A tryptophan on a loop stood out in this site, an otherwise largely helical surface of a bacterial transcriptional activator domain-containing protein from Streptomyces. Every structure and binding effect described here was computed, and none was measured.

Target sequence: MAAVGAALAHYRGPFAQGGGYLWADTVREHLGMKATDAALRLARQAEQVEASPRERDAVLTLLEHLGAIHPDHERLAQHAIRLYQACGRNDAARHTYTRLARHLSDLGLEPEPATQALNTPRTRQTR

Starting minibinder, 63 residues: SSPFLKLLVLYNEYLKAKSYEEAMKNFYEIAKNDPEYMKIYKKIKSEKDLKDMMKAFEKYLGI

Folding the sequences together gives this model.
Amino acid sequence: MAAVGAALAHYRGPFAQGGGYLWADTVREHLGMKATDAALRLARQAEQVEASPRERDAVLTLLEHLGAIHPDHERLAQHAIRLYQACGRNDAARHTYTRLARHLSDLGLEPEPATQALNTPRTRQTR
Amino acid sequence: SSPFLKLLVLYNEYLKAKSYEEAMKNFYEIAKNDPEYMKIYKKIKSEKDLKDMMKAFEKYLGI
Repeated sequence: MAAVGAALAHYRGPFAQGGGYLWADTVREHLGMKATDAALRLARQAEQVEASPRERDAVLTLLEHLGAIHPDHERLAQHAIRLYQACGRNDAARHTYTRLARHLSDLGLEPEPATQALNTPRTRQTR
Repeated sequence: SSPFLKLLVLYNEYLKAKSYEEAMKNFYEIAKNDPEYMKIYKKIKSEKDLKDMMKAFEKYLGI
């Protein structure tokens, strides 16, 4: 177990030297169910038509960090796939599906039908 | 649009910033053409206001 204290000791912002985005470095080991629940709420909001590309990118960054921590978390992957597709990043969406399916397969599981349905080719036109 | 999505965007800029002045410059560049971000930007009158707002958002995230 990486200690919570060690994660806090590595946090370098804000306004300390050591710039960059620190989600994976400072909070990786204690990003638990509460952070996952918050990310799922934000993802649902980012999937709305009025969410800006900047807002969708911010949520995708968060989902990518959480997906690295929880690689078999199907709901996180579903949201990431939908957001990648909304952004026209279909290769990233397929990679996300494939990674999830591999991790689930290691557990003797398959993705849910709803998740499998997301792994279909999308047209480039969004409506 | 959701204020929490906007706070996430600003939080990412906050984490990257090397100073209060840089954070506020980056916030303004986002807010200058977006009235909803401008509402948030205008609430920040000091470095303490910024840190209080971002700390509250961290609690929302569970960090």

The binder's last residue, Ile63, rested on that tryptophan, Trp23, while its first helix lay across the target's helices. Each variant was compared with the best design up to that point, the parent sequence. Mutations always refer to the binder.

## V9L and L61R

Next to the parent sequence, this variant was predicted to bind far worse. Binder Val9 had packed against target Arg54, Glu55 and Ala58, while binder Leu61 only grazed the target. No reliable pose emerged, so crowding by leucine and the new charge were both possible causes.

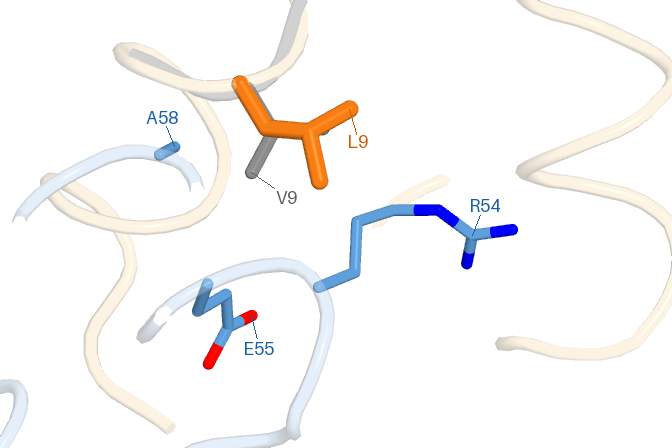
V9L overlaid on the parent's pose near target Arg54, Glu55 and Ala58, with the old side chain gray, the new orange and target residues blue. Dashes in these pictures mark polar contacts in a single prediction; the text counts only contacts that most of the models share.

## Y20F and Y60F

The call for this pair was flat predicted binding. Binder position 20 made no lasting contact with either ring. Binder Phe60 kept the tyrosine's packing on target Leu42 and added Ala38, suggesting that the hydroxyl was dispensable.

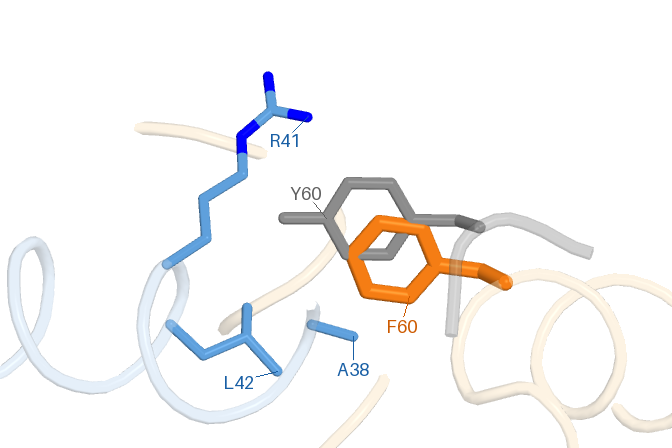
Y60F beside target Ala38, Arg41 and Leu42.

## L8K and Y20F

With these mutations installed, the binder was expected to be far inferior. Binder Leu8 had nestled against target Ala58, Val59 and Leu62, and the variant found no convincing pose. Since Y20F had been tolerated earlier, the likely cause was putting a charge on that hydrophobic patch.

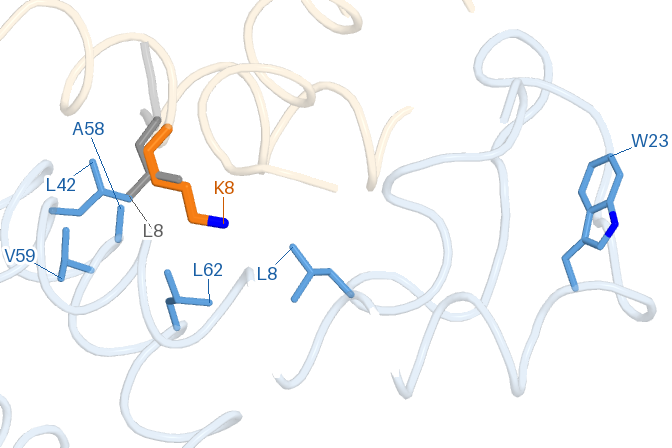
L8K near target Ala58, Val59 and Leu62.

## L5Y and Y60F

This variant behaved in the model as a severely compromised binder, with no dependable placement. Binder Leu5 had fitted among target Leu42, Gln45, Ala46 and Glu55. Y60F had already appeared harmless, so tyrosine was probably too bulky for that space.

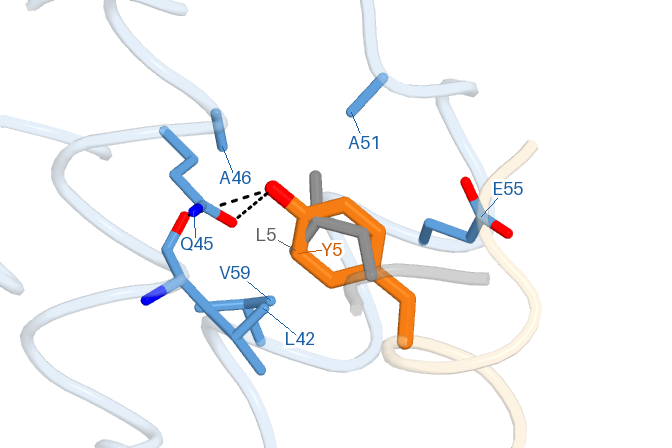
L5Y among target Leu42, Gln45, Ala46 and Glu55.

## L5K and L15F

Under these mutations, predicted binding was much worse, and the pose was uncertain. Lysine put a charge where binder Leu5 had packed, and phenylalanine enlarged binder Leu15, which had leaned on target Tyr11. Either could have been responsible.

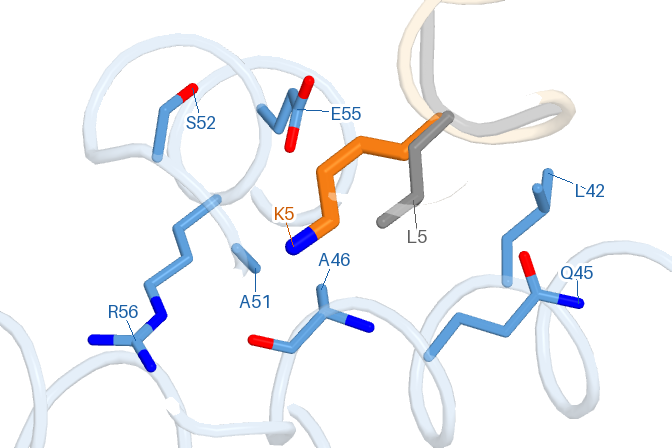
L5K overlaid on the parent's pose near target Leu42, Gln45, Ala46 and Glu55.

## L5Q and I63T

The short version for this pair was likely no change in predicted binding. Binder Gln5 still packed on target Ala46 and Glu55 and hydrogen-bonded to the backbone of Leu42. Binder Thr63 traded contact with target Trp23 for hydrogen bonds to Arg41. These polar bonds may have offset the lost packing.

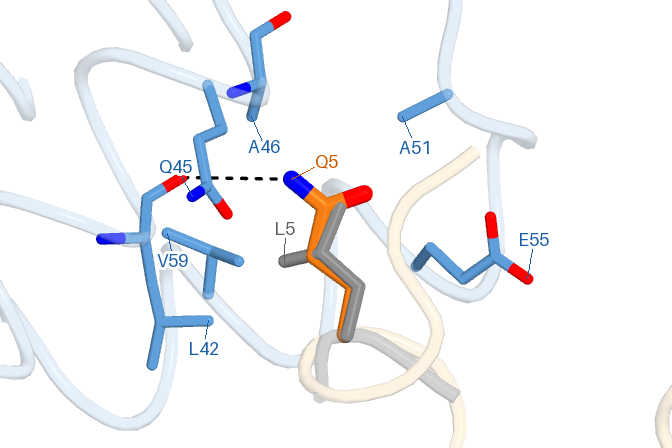
L5Q beside target Leu42, Ala46 and Glu55.

## L8F and A23E

Compared with the parent sequence, this variant was modelled to bind far more weakly. Binder Phe8 kept the leucine's partners and also reached target Leu42, but the binder sat in a different pose. Binder position 23 had no stable contact before or after. The larger ring may have forced the move, although neither mutation was tried alone.

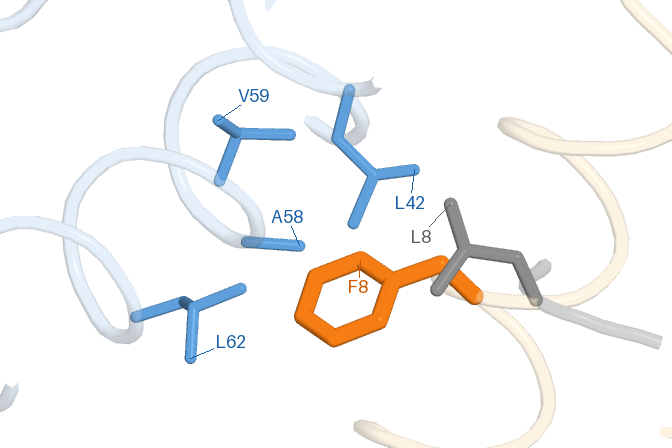
L8F, with the old binder overlaid on the new pose, near target Leu42, Ala58, Val59 and Leu62.

## N12L and D52E

Here the prediction was that binding went up. Binder Asn12 had only brushed target Ala58, whereas leucine packed on both Ala58 and Thr61. Binder position 52 held no steady contact in either form. Extending the first helix's hydrophobic face was the more plausible explanation, though it was not isolated. Both mutations entered the parent sequence.

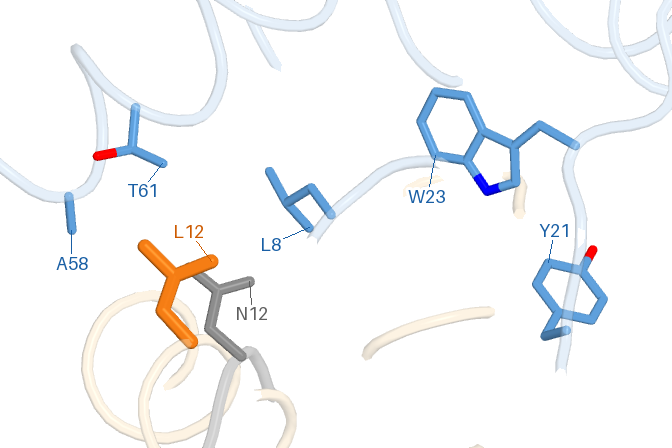
N12L beside target Ala58 and Thr61.

## Y37L and E47R

With this pair in place, the binder was predicted to be greatly inferior and could not be placed reliably. Leucine could not supply the hydrogen bond from binder Tyr37 to target Glu55. That loss may have mattered, but so may the charge reversal at binder position 47, which had skimmed target Phe15.

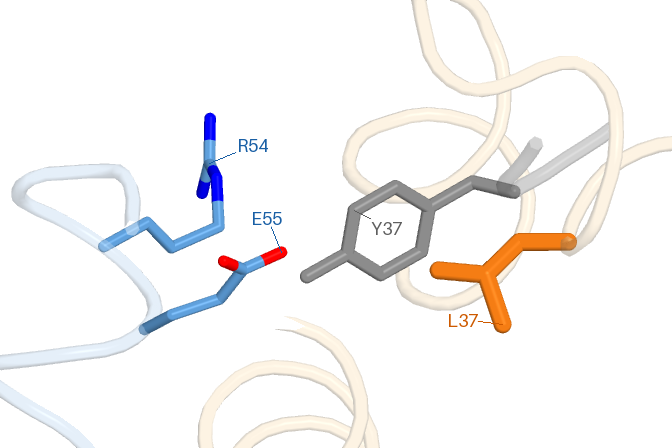
Y37L overlaid on the parent's pose near target Arg54 and Glu55.

## V9F and L12F

The modelled variant behaved as a badly weakened binder, without a credible pose. Binder Val9 had packed on target Arg54 and Glu55, and binder Leu12 on target Ala58 and Thr61. Two rings on neighbouring helical turns probably demanded too much room.

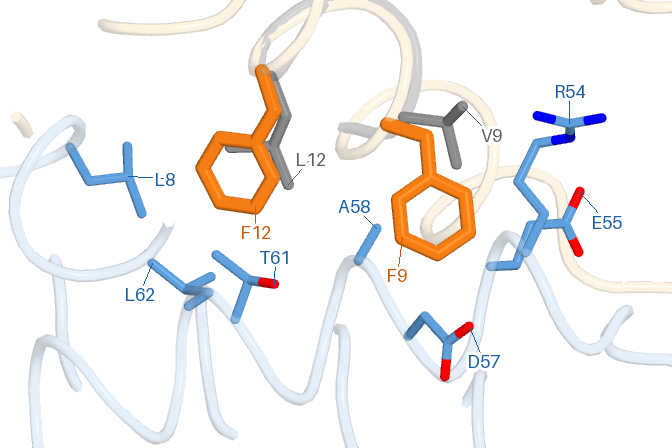
V9F and L12F overlaid on the parent's pose near target Arg54, Glu55, Ala58 and Thr61.

## Y14Q and L50H

These mutations made computed binding far worse and left the pose unresolved. In the parent sequence, binder Tyr14 packed on target Phe15 and binder Leu50 touched it lightly. More polar replacements may have suited that ring poorly or unsettled the binder's fold.

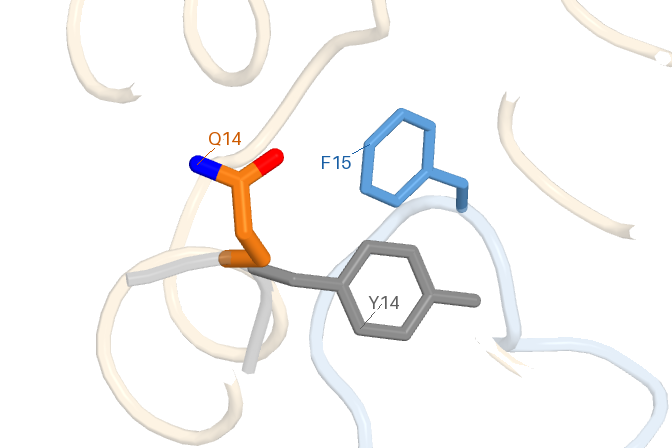
Y14Q overlaid on the parent's pose near target Phe15.

## L12Q and Y60F

In short, predicted binding was likely unchanged. Binder Gln12 preserved the packing on target Ala58 and Thr61 and added a hydrogen bond to the backbone of Ala58. Binder Phe60 again met target Ala38 and Leu42. Glutamine, longer than the original asparagine, apparently had enough reach to stand in for leucine.

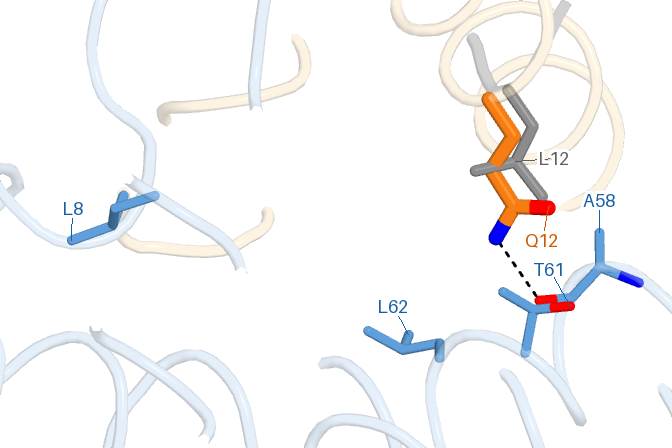
L12Q beside target Ala58 and Thr61.

## F4P and E58S

Next to the parent sequence, this variant was predicted to bind better. Binder Phe4 had grazed target Leu42, and proline grazed Leu42 and Gln45. Binder position 58 formed no persistent contact either way. The contacts did not explain the gain, although proline often suits the start of a helix. Both mutations were carried forward.

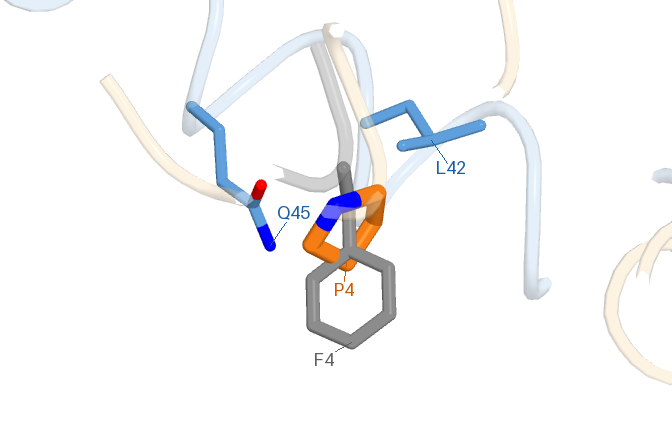
F4P near target Leu42 and Gln45.

## K16M and A17V

The computed call here was that binding fell sharply. Binder position 16 had no regular partner, and valine lost the faint contact of binder Ala17 with target Pro14 and Phe15. The pose shifted, separating binder Tyr14 and Tyr20 from target Phe15 and breaking the salt bridge from binder Lys6 to target Glu55. A branched residue may have distorted the binder's loop.

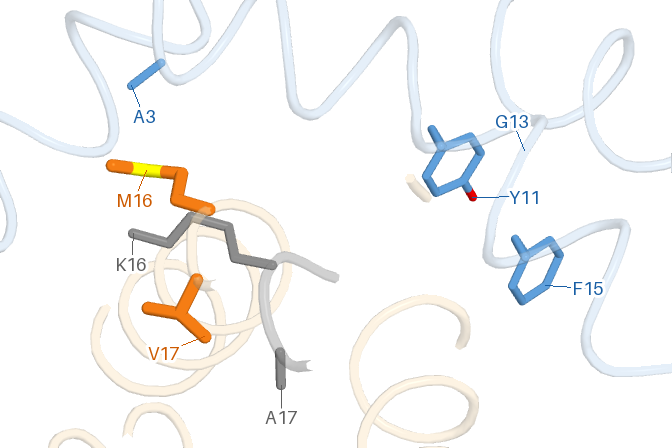
K16M and A17V near target Tyr11, Gly13 and Phe15.

## Y14F and E47K

Carrying these mutations, the binder was expected to be inferior. Both positions lost touch with target Phe15 as the pose shifted. Binder Tyr20 also left that ring, and binder Tyr37 lost its hydrogen bond to target Glu55. The missing hydroxyl and the reversed charge could not be told apart as causes.

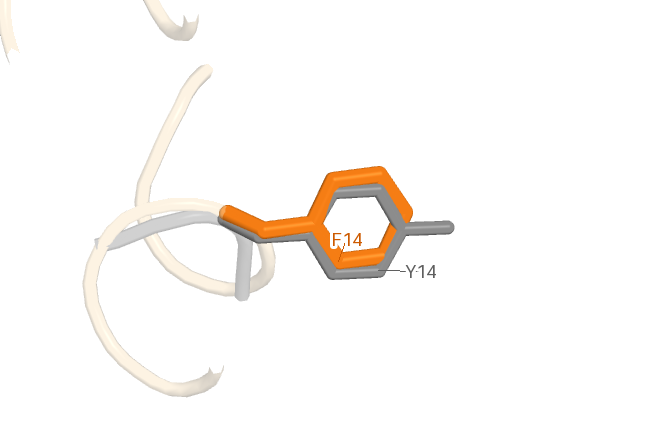
Y14F, with the old binder overlaid on the new pose and no target residue close enough to draw.

## L5K and E47D

This variant was modelled as a heavily compromised binder with no trustworthy pose. E47D was a conservative change at the fringe of target Phe15. Lysine had now accompanied two large losses at binder position 5, suggesting that the space by target Leu42 and Ala46 accepted neutral glutamine but not a long, charged side chain.

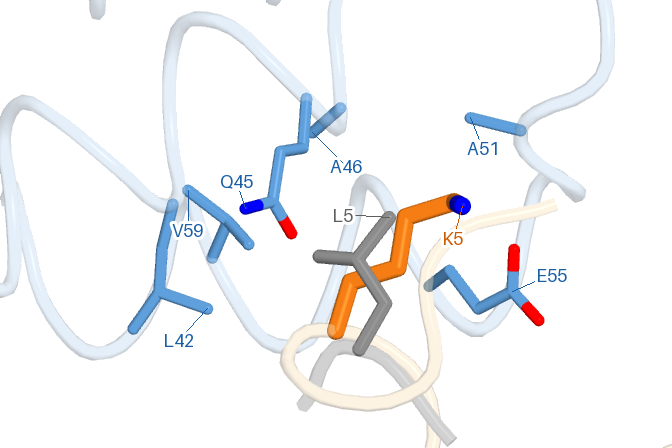
L5K among target Leu42, Gln45, Ala46 and Glu55.

## L12N and K51N

Under this pair, predicted binding was far worse. Binder Asn12 scarcely reached target Ala58 and Thr61, and binder Asn51 lost the packing that lysine had made on target Phe15, presumably through its hydrocarbon stem. Both shorter side chains gave up contact, so both may have contributed.

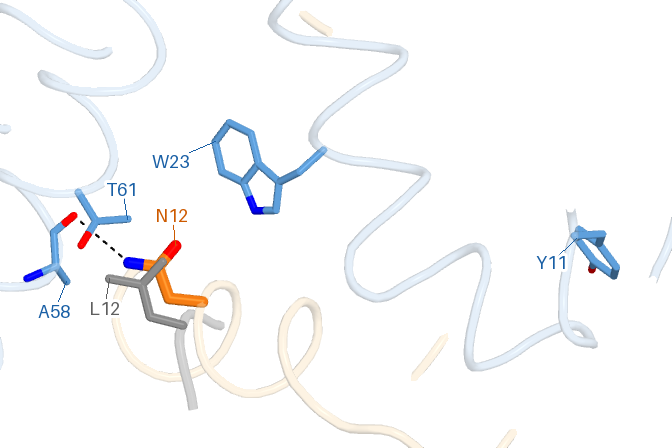
L12N near target Ala58 and Thr61.

## P4D and G62A

The short version was no expected change in binding. Binder Asp4 skimmed target Leu42 and Gln45 as proline had. Binder Ala62 packed on target Lys34, which glycine had only brushed, while binder Leu61 and Ile63 settled onto target Ala38 and Ala35, respectively. The extra packing brought no net predicted gain.

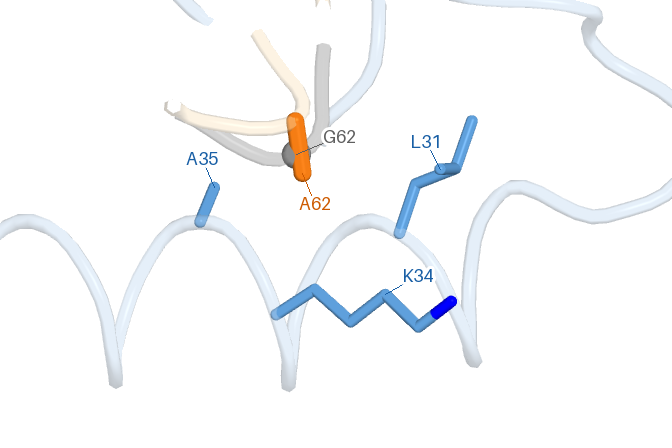
G62A near target Leu31, Lys34 and Ala35.

## L12M and I63E

Against the parent sequence, this variant was computed to bind worse. Binder Met12 left target Ala58 and packed on Trp23, Thr61 and Leu62. Binder position 63 lost its backbone hydrogen bond to target Trp23, with glutamate only glancing off Asp37 and Arg41. Binder Tyr20 also lost target Phe15. Either mutation could have driven these rearrangements.

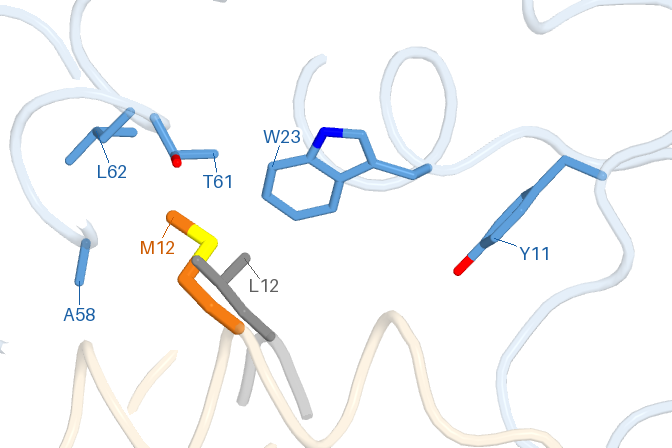
L12M near target Trp23, Ala58, Thr61 and Leu62.

## What the target wanted

The best design combined F4P, N12L, D52E and E58S. It had a confidently modelled interface and was predicted to bind far better than the starting design.

Final sequence: SSPPLKLLVLYLEYLKAKSYEEAMKNFYEIAKNDPEYMKIYKKIKSEKDLKEMMKAFSKYLGI

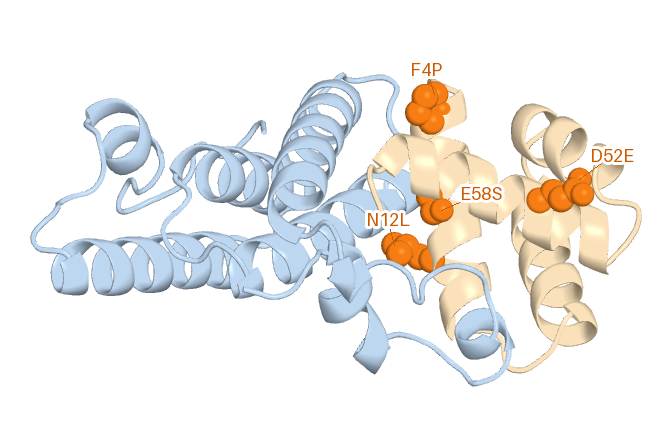
The final complex, with the target pale blue, the binder pale orange and the changed side chains as orange spheres.

The predictions favored medium-sized, uncharged side chains along the binder's first helix. These were Leu5 against target Leu42 and Ala46, Leu8 against target Ala58, Val59 and Leu62, Val9 against target Arg54 and Glu55, and Leu12 against target Ala58 and Thr61. Glutamine appeared acceptable at positions 5 and 12, where it could bond to the target's backbone.

Around that core, the favored designs kept binder Lys6 and Tyr37 as polar partners for target Glu55, and binder Tyr14, Tyr20 and Lys51 against target Phe15. Either tyrosine or phenylalanine served at binder position 60, against target Leu42.

The predictions argued against lysine at binder positions 5 and 8, aromatic rings at 5, 8, 9 and 12, and changes that loosened the hold on target Phe15. Because mutations came in pairs, each of these preferences remained an inference.